# Designing a minibinder for a Shimia YceI-like protein

The target is the lipid/polyisoprenoid-binding YceI-like domain-containing protein from Shimia.

Target sequence: MKKWIVAALFLSFVLPVNAQESGALTGEFDGTAVSFELMPSQTDHRGNPDFGSVSMAFKMDIEGSDLKIFFIGFNLMGGKAETPEARMSITRVDSFVARPDETFSVVVQEASKQDDLLFLKGTISLNADFSNDFGRTLDASRSHAFEGAFEAKVGGL

Starting binder: DEEKRRILLTYKLKKYLAFRGVFNIEDSEEQIKNFKESVKEFLKNLSEEEKKFIIEVAKKYYKKLFGKDLN

Predicted starting complex, target first:
Amino acid sequence: MKKWIVAALFLSFVLPVNAQESGALTGEFDGTAVSFELMPSQTDHRGNPDFGSVSMAFKMDIEGSDLKIFFIGFNLMGGKAETPEARMSITRVDSFVARPDETFSVVVQEASKQDDLLFLKGTISLNADFSNDFGRTLDASRSHAFEGAFEAKVGGL
Amino acid sequence: DEEKRRILLTYKLKKYLAFRGVFNIEDSEEQIKNFKESVKEFLKNLSEEEKKFIIEVAKKYYKKLFGKDLN
């Protein structure tokens, strides 16, 4: 008995192209080249480039490191990042939090919205210090540096 | 401007969830529990109108994060 209809139907379902929410954070982590993939389930925005909020999460996979998630958040006001924050997480409580000083910079180079999808390009540089109290205290003796660029298509919340 | 307040409040919620470590919890049952507790705590200091909005946002975020509807 010939089942070519089944084979054709199977081929129809092989490739759900899901490029709606995607992106990468690329750069140098402690001087080493890295590329981290956007985590759509933990990434969102609301509003528009003139007035909005943005939260991006990137999966970290560094050899020999327990770091798991690179989080970047900011408001968009007039196409610029305002009140930015960033951290690199190990566990629920252990993380490296971007030091709130002149070394922390988020620059939005492009922000445009089509339907419910926000396209973002920009740069980030930081020194992140260890914290186990969600950034209330920072231990600068344990620190990481990152400098790089993000490009992402960020879904609406 | 109501929508602007809502946009800022949405960012505050996301920062609060991050502050509670919701996104770093590997066990999905614990993650859901922490999410629900965190939203409940966040709501305590909101007006009734803000609560209604944040509950709506939390339902959308729950579905995005866990792939199912919040009960």

All structures here are computer models, and all binding outcomes are predictions drawn from them, not measurements.

## The binder's helices and connecting loop

Is the Arg6Tyr + Asn34Gln mutant a poorer binder than the starting design? Yes, it is predicted to be far poorer. In helix 1, Tyr6 loses the arginine's faint contact with target Arg46, while position 34 in helix 2 still only grazes target Arg92. The binder shifts and its Glu3 loses a salt bridge to target Arg46, but neither mutation can be singled out.

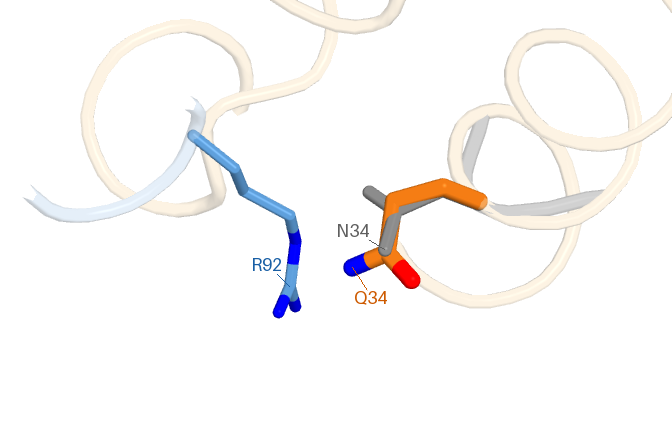
Asn34Gln beside target Arg92, with the old side chain in gray, the new one in orange and target residues in blue. The close-ups each come from a single predicted structure, whose polar contacts are dashed; only those that persist from model to model count as bonds in the text.

Does binding rise after Asn24Val + Leu65Ile? Yes, it is predicted to rise, and this mutant becomes the current lead. In the loop, Val24 gives up hydrogen bonds to target Ser89 and the Thr91 backbone, but keeps packing against Thr91 and Arg92 and adds Ile69, a suitably nonpolar neighbor. In helix 3, Ile65 leaves target Gln42 and just brushes Ser41. Binder Arg20 also gains contact with target Phe134. Either mutation could be responsible, and both carry forward.

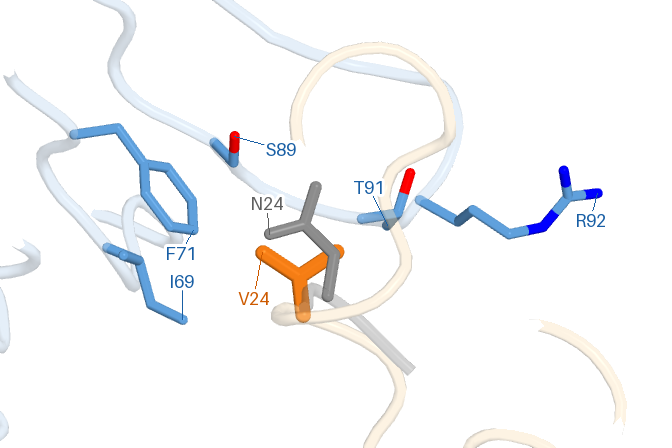
Asn24Val with target Ile69, Phe71, Ser89, Thr91 and Arg92.

## Around target Arg46, Phe51 and Phe134

Which way does Ile7Phe + Lys64Ser shift affinity? Sharply downward in the prediction, with no reliable bound structure. In the current lead, Ile7 of helix 1 nestles against target Arg46, Gly47, Phe51, Gly52 and Ser53. Lys64 of helix 3 forms a salt bridge with target Glu21, touches Ser41 and hydrogen-bonds to the Thr43 backbone. A ring may crowd the first site, and serine lacks the charge and reach for the second.

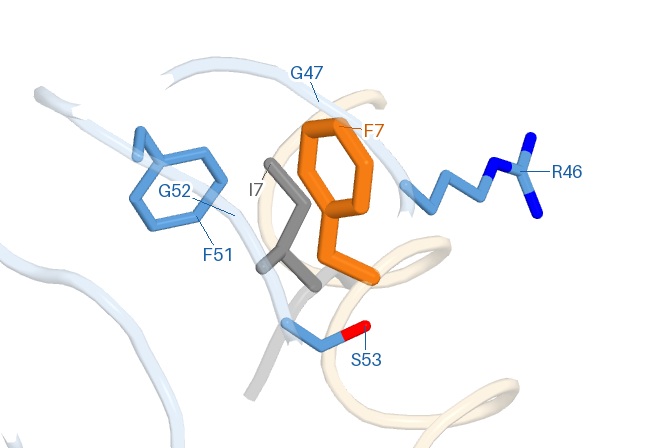
Ile7Phe with target Arg46, Gly47 and Phe51 to Ser53.

Would Ile7Thr hurt the binder's grip? Yes, it is expected to weaken it. Threonine keeps most of isoleucine's neighbors but misses target Gly47, and binder Arg20 loses target Phe134. A smaller, more polar side chain probably fills this site less well.

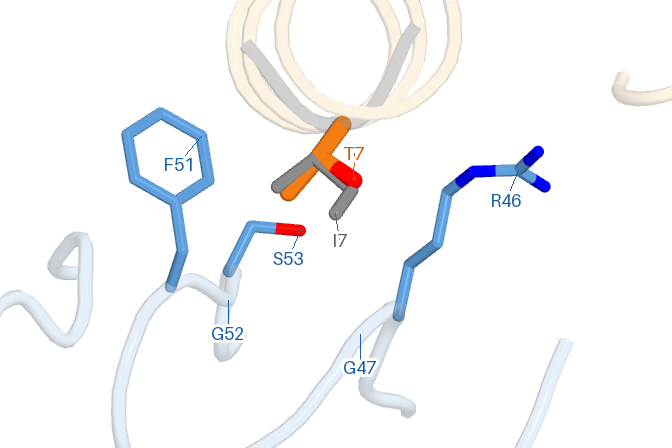
Ile7Thr with target Arg46, Gly47 and Phe51 to Ser53.

Is Ile7Asn + Lys60Thr a poorer binder than the current lead? Yes, much poorer, as modeled. Asn7 hydrogen-bonds to target Arg46 and the Phe51 backbone, but retains packing only with Arg46. In helix 3, Thr60 still touches target Leu157 and removes a positive charge near Arg46. Lost packing plausibly outweighs these gains, though the mutations are not separated.

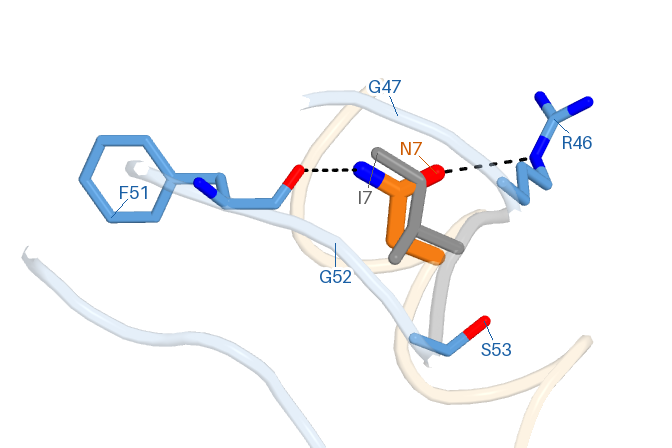
Ile7Asn with target Arg46, Gly47 and Phe51 to Ser53.

Does binding rise after Phe19Leu? No, predicted binding stays about flat, so the lead is unchanged. This helix 1 position rests on target Phe134 with either side chain, suggesting that an aromatic ring is not essential in this arrangement. Binder Lys15 loses its salt bridge to target Glu85, and Ala18 its backbone hydrogen bond to target Arg87, at no evident net cost.

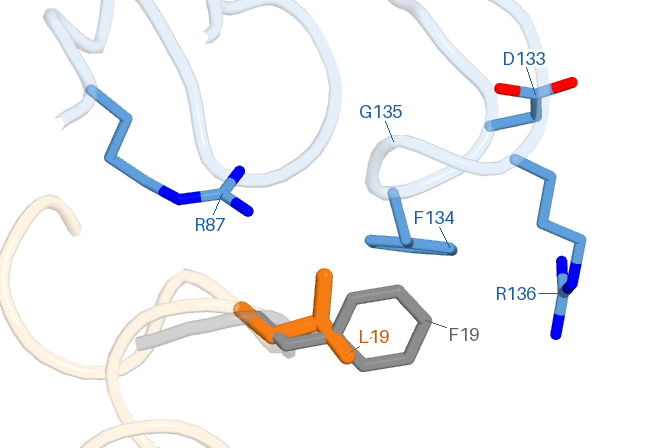
Phe19Leu with target Arg87 and Asp133 to Arg136.

In which direction does Lys4Arg move affinity? Neither; computed affinity is essentially unchanged, and Lys4 stays. Both long, positive side chains lie against target Phe51 from helix 1, so they probably do the same job.

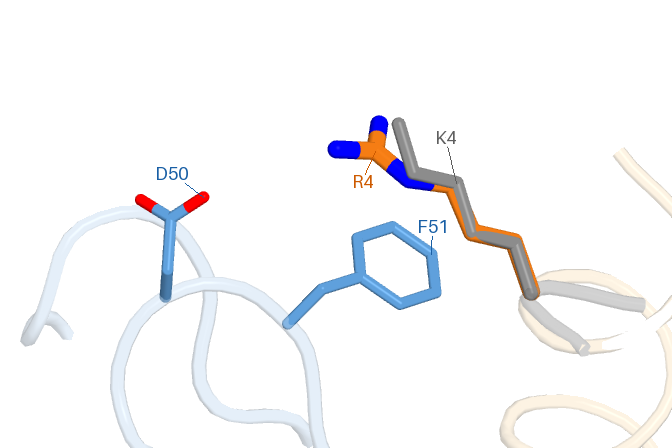
Lys4Arg with target Asp50 and Phe51.

Would Thr10Val + Gln31Ala loosen the hold on the target? No, it is predicted to hold steady, and the lead stands. In helix 1, valine matches threonine's shape and packs against target Arg46 just the same. In helix 2, Ala31 drops only a marginal contact with target Gln42.

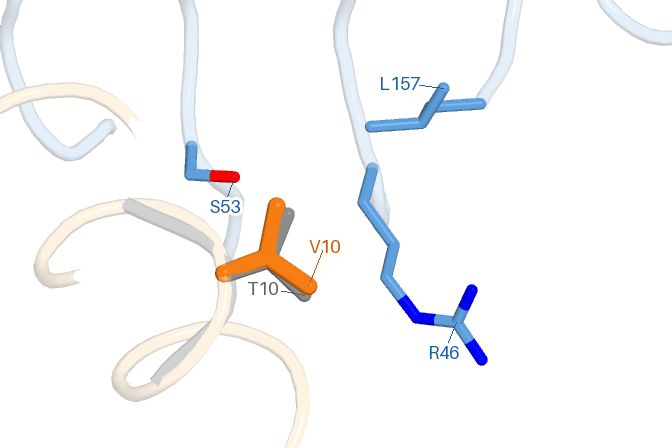
Thr10Val with target Arg46, Ser53 and Leu157.

Is Phe53Asp a poorer binder? No, it is modeled as roughly equivalent and is not adopted. Phe53 in helix 3 leans on target Arg46, whereas aspartate makes no lasting contact despite its complementary charge. New hydrogen bonds elsewhere, including one from binder Thr10 to target Arg46, may offset the packing lost here and along helix 1.

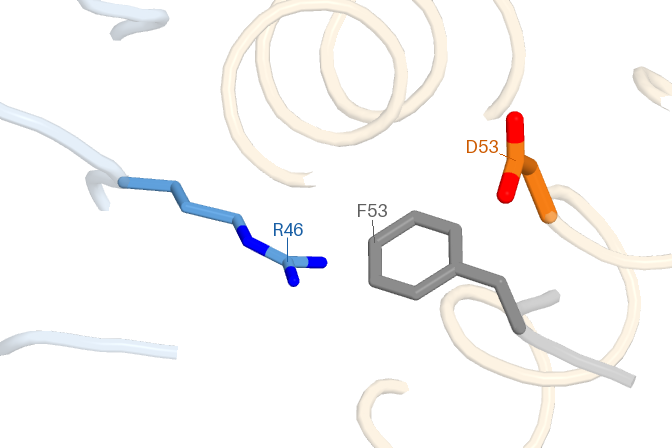
Phe53Asp beside target Arg46.

Does binding rise with Phe19Trp + Phe53Met? No, the prediction stays about level, leaving the lead in place. Trp19 still packs on target Phe134, now hydrogen-bonds to its backbone, and reaches Arg136. Met53 lets go of target Arg46, which binder Arg6 and Val57 touch instead. With the Lys15 salt bridge also gone, gains and losses may cancel.

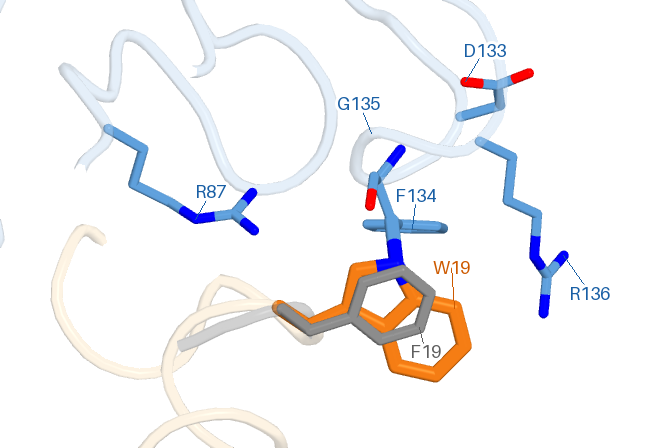
Phe19Trp with target Arg87 and Asp133 to Arg136.

Where does Ile7Met send affinity? Steeply downward, according to the prediction. Methionine keeps target Arg46, Phe51 and Gly52 but misses Gly47 and Ser53. Nearby, binder Tyr11 trades its hydrogen bond to the target's Thr83 backbone for one to Glu85. Since methionine is also nonpolar, isoleucine's branched shape seems to matter.

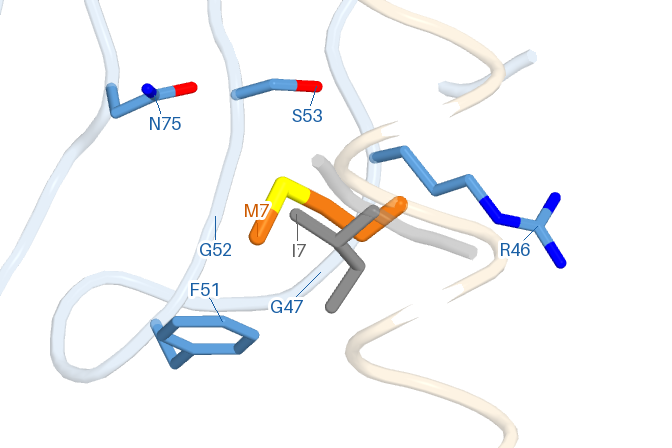
Ile7Met with target Arg46, Gly47, Phe51 to Ser53 and Asn75.

## Across the target's strands and flanking loops

Would Glu26Arg + Lys60Leu hurt the binder's grip? Yes, a weaker grip is predicted. Loop position 26 still only skims target Lys68, though now with a like charge. Leu60 keeps the contact with target Leu157 and removes the positive charge near Arg46. Binder Ala18 loses its backbone hydrogen bond to target Arg87, but that loss is tolerated with Phe19Leu, so the contacts offer no clear explanation.

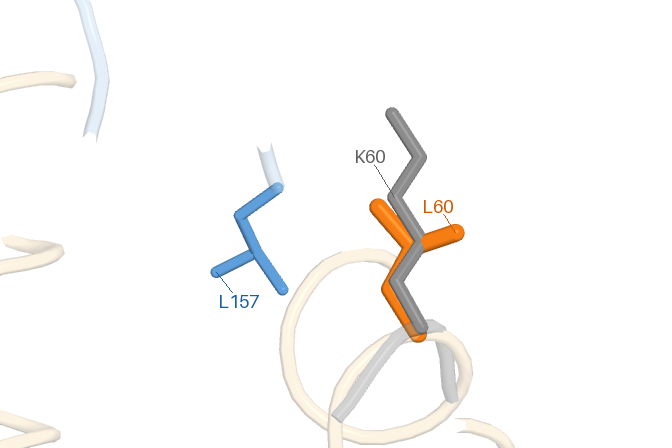
Lys60Leu beside target Leu157.

Is Ile7Val + Phe19Tyr a poorer binder than the current lead? Yes, it is computed to be poorer. Val7, like threonine, keeps the branch but falls short of target Gly47. Tyr19 still packs on target Phe134, although binder Arg20 no longer does. The shorter side chain fits the trend at position 7, but tyrosine may contribute too.

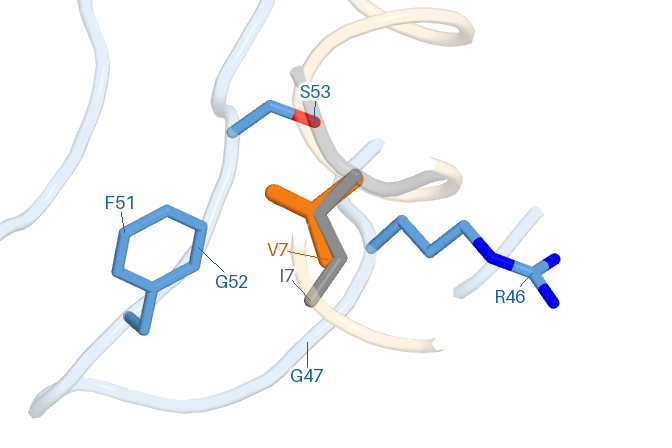
Ile7Val with target Arg46, Gly47 and Phe51 to Ser53.

Does binding rise after Glu26Asp? Yes, predicted binding rises, and this mutant becomes the current lead. Glutamate only grazes target Lys68 and aspartate has no persistent target contact, so the benefit is probably indirect, perhaps through the loop's shape. Binder Phe19 gains target Glu85 and Gly135, while Phe23 moves from target Gln42 to Ile69. Binder Val24 and Ile25 release target Thr91 and Arg92, respectively.

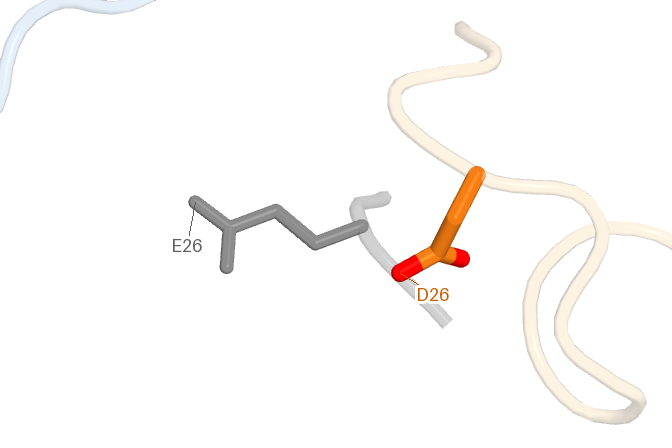
Glu26Asp, with the old binder laid onto the new pose and no target residue near enough to draw.

Which way does Lys14His + Ile25Arg shift affinity? Downward, in the model. In helix 1, Lys14 forms a salt bridge with target Asp44 and packs against Ser55 and Leu157. The shorter, mostly neutral histidine hydrogen-bonds to Asp44 and Ser55 but loses the bridge and Leu157. Loop position 25 swaps target Lys68 for Gln42, and binder Phe23 leaves target Ile69 and Phe71. Either mutation could account for the drop.

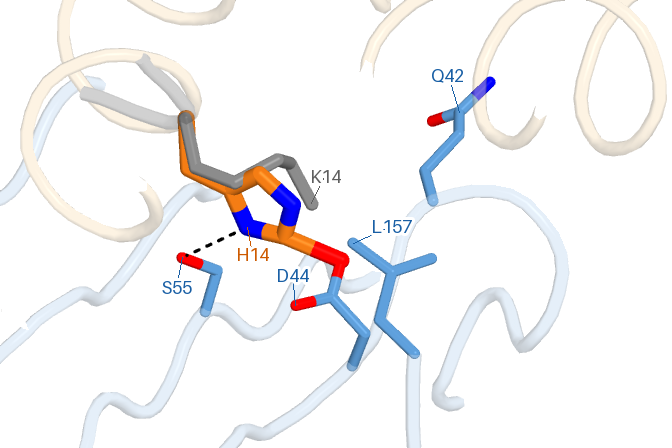
Lys14His with target Gln42, Asp44, Ser55 and Leu157.

Would Phe19Tyr alone weaken the current lead's grip? Yes, the predicted loss is large. Phe19 now sits among target Phe71, Glu85, Arg87, Val97 and Gly135. Tyrosine instead lies against target Phe134 and Arg136, hydrogen-bonding to the latter, while binder Lys14 loses packing and Lys15 its salt bridge. The hydroxyl probably does not suit this partly nonpolar niche. Leucine and tryptophan are tolerated in the earlier lead, but there the ring rests on Phe134.

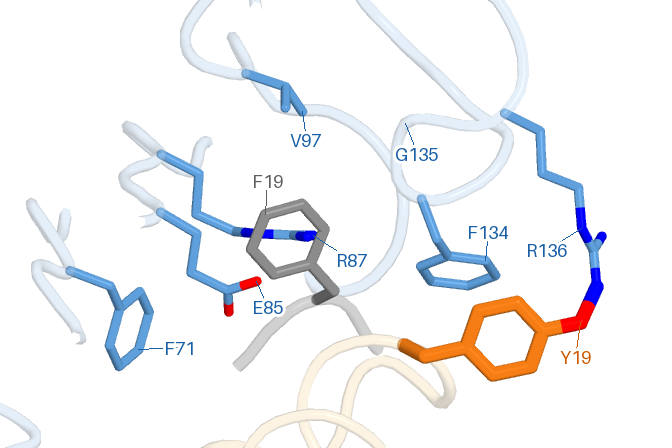
Phe19Tyr with target Phe71, Glu85, Arg87, Val97 and Phe134 to Arg136.

Is Val24Asn + Ile25Phe a poorer binder? Yes, the prediction is poorer. Val24 makes a backbone hydrogen bond to target Gln42, whereas the restored asparagine merely brushes Ile69, Thr91 and Arg92. Position 25 moves from target Lys68 to Ile69, which binder Phe23 loses. The new ring may displace Phe23, though the reversion could also matter.

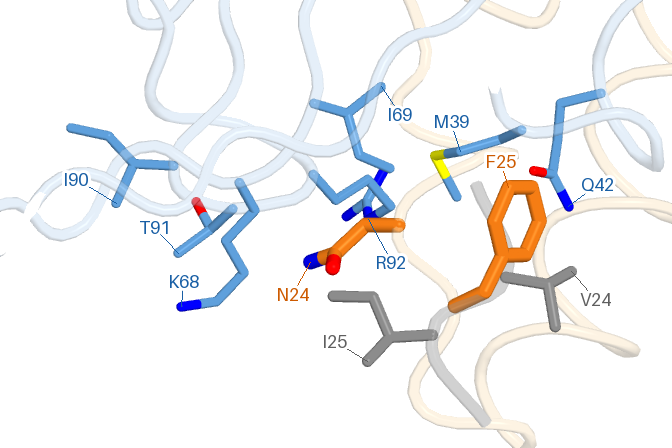
Val24Asn + Ile25Phe with target Met39, Gln42, Lys68, Ile69 and Ile90 to Arg92.

Does binding rise after Lys4Met + Tyr11Arg? No, it is predicted to fall steeply. Met4 still lies on target Phe51. In helix 1, Tyr11 packs against target Ser53, Gly73, Phe74 and Asn75 and hydrogen-bonds to the backbone of Gly73, Phe74 and Thr83. Arginine adds a salt bridge to target Glu85 and hydrogen bonds to Asn75 and Thr83, but loses Gly73 and the packing on Asn75. Binder Ile7 and Lys14 also lose packing. The missing ring is the likelier cause, though it is not tested alone.

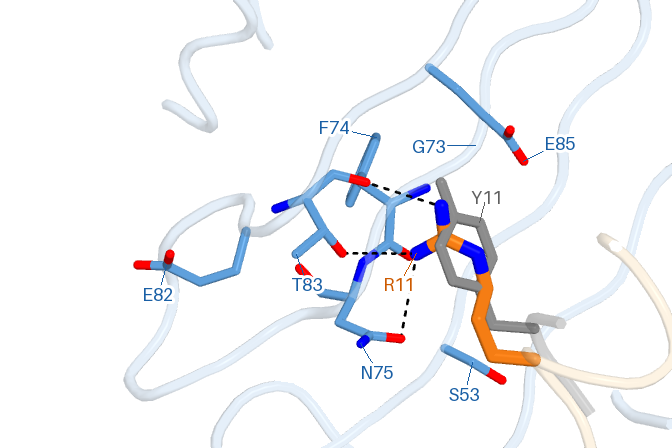
Tyr11Arg with target Ser53, Gly73 to Asn75, Glu82, Thr83 and Glu85.

## What the target asks of a binder

The best design carries Asn24Val + Glu26Asp + Leu65Ile. It has a confidently modeled interface and is predicted to bind far better than the starting design.

Its sequence: DEEKRRILLTYKLKKYLAFRGVFVIDDSEEQIKNFKESVKEFLKNLSEEEKKFIIEVAKKYYKKIFGKDLN

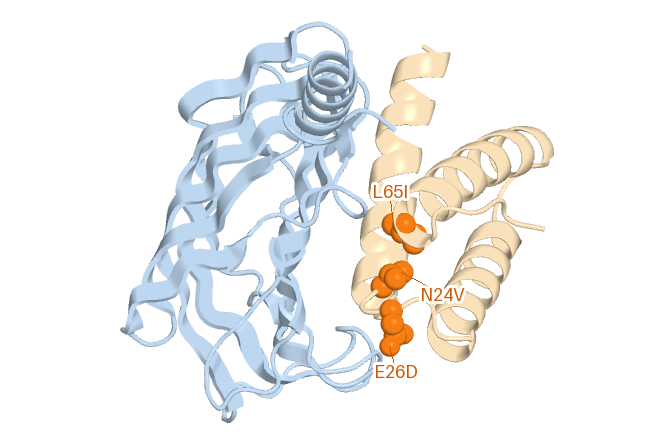
The whole final complex, with the target in pale blue, the binder in pale orange and side chains that differ from the start as orange spheres.

The predictions favor an interface carried by binder helix 1. Position 7 wants isoleucine's branched, nonpolar shape against target Arg46, Gly47 and Phe51 to Ser53. Position 19 favors phenylalanine over tyrosine near target Phe71 and Val97. Paired mutations also support keeping Tyr11 against target Gly73 to Asn75, and lysines at 14 and 64 opposite target Asp44 and Glu21.

In the loop, the models favor the short, acidic Asp26, with Phe23 against target Ile69 and Phe71. Val24 and Ile65 are supported as a pair. Positions 4, 10, 31 and 53 appear more forgiving.

Avoid changing the size or polarity of position 7, adding a hydroxyl at 19, or giving up close packing for extra hydrogen bonds or salt bridges, since none of these improves predicted binding here.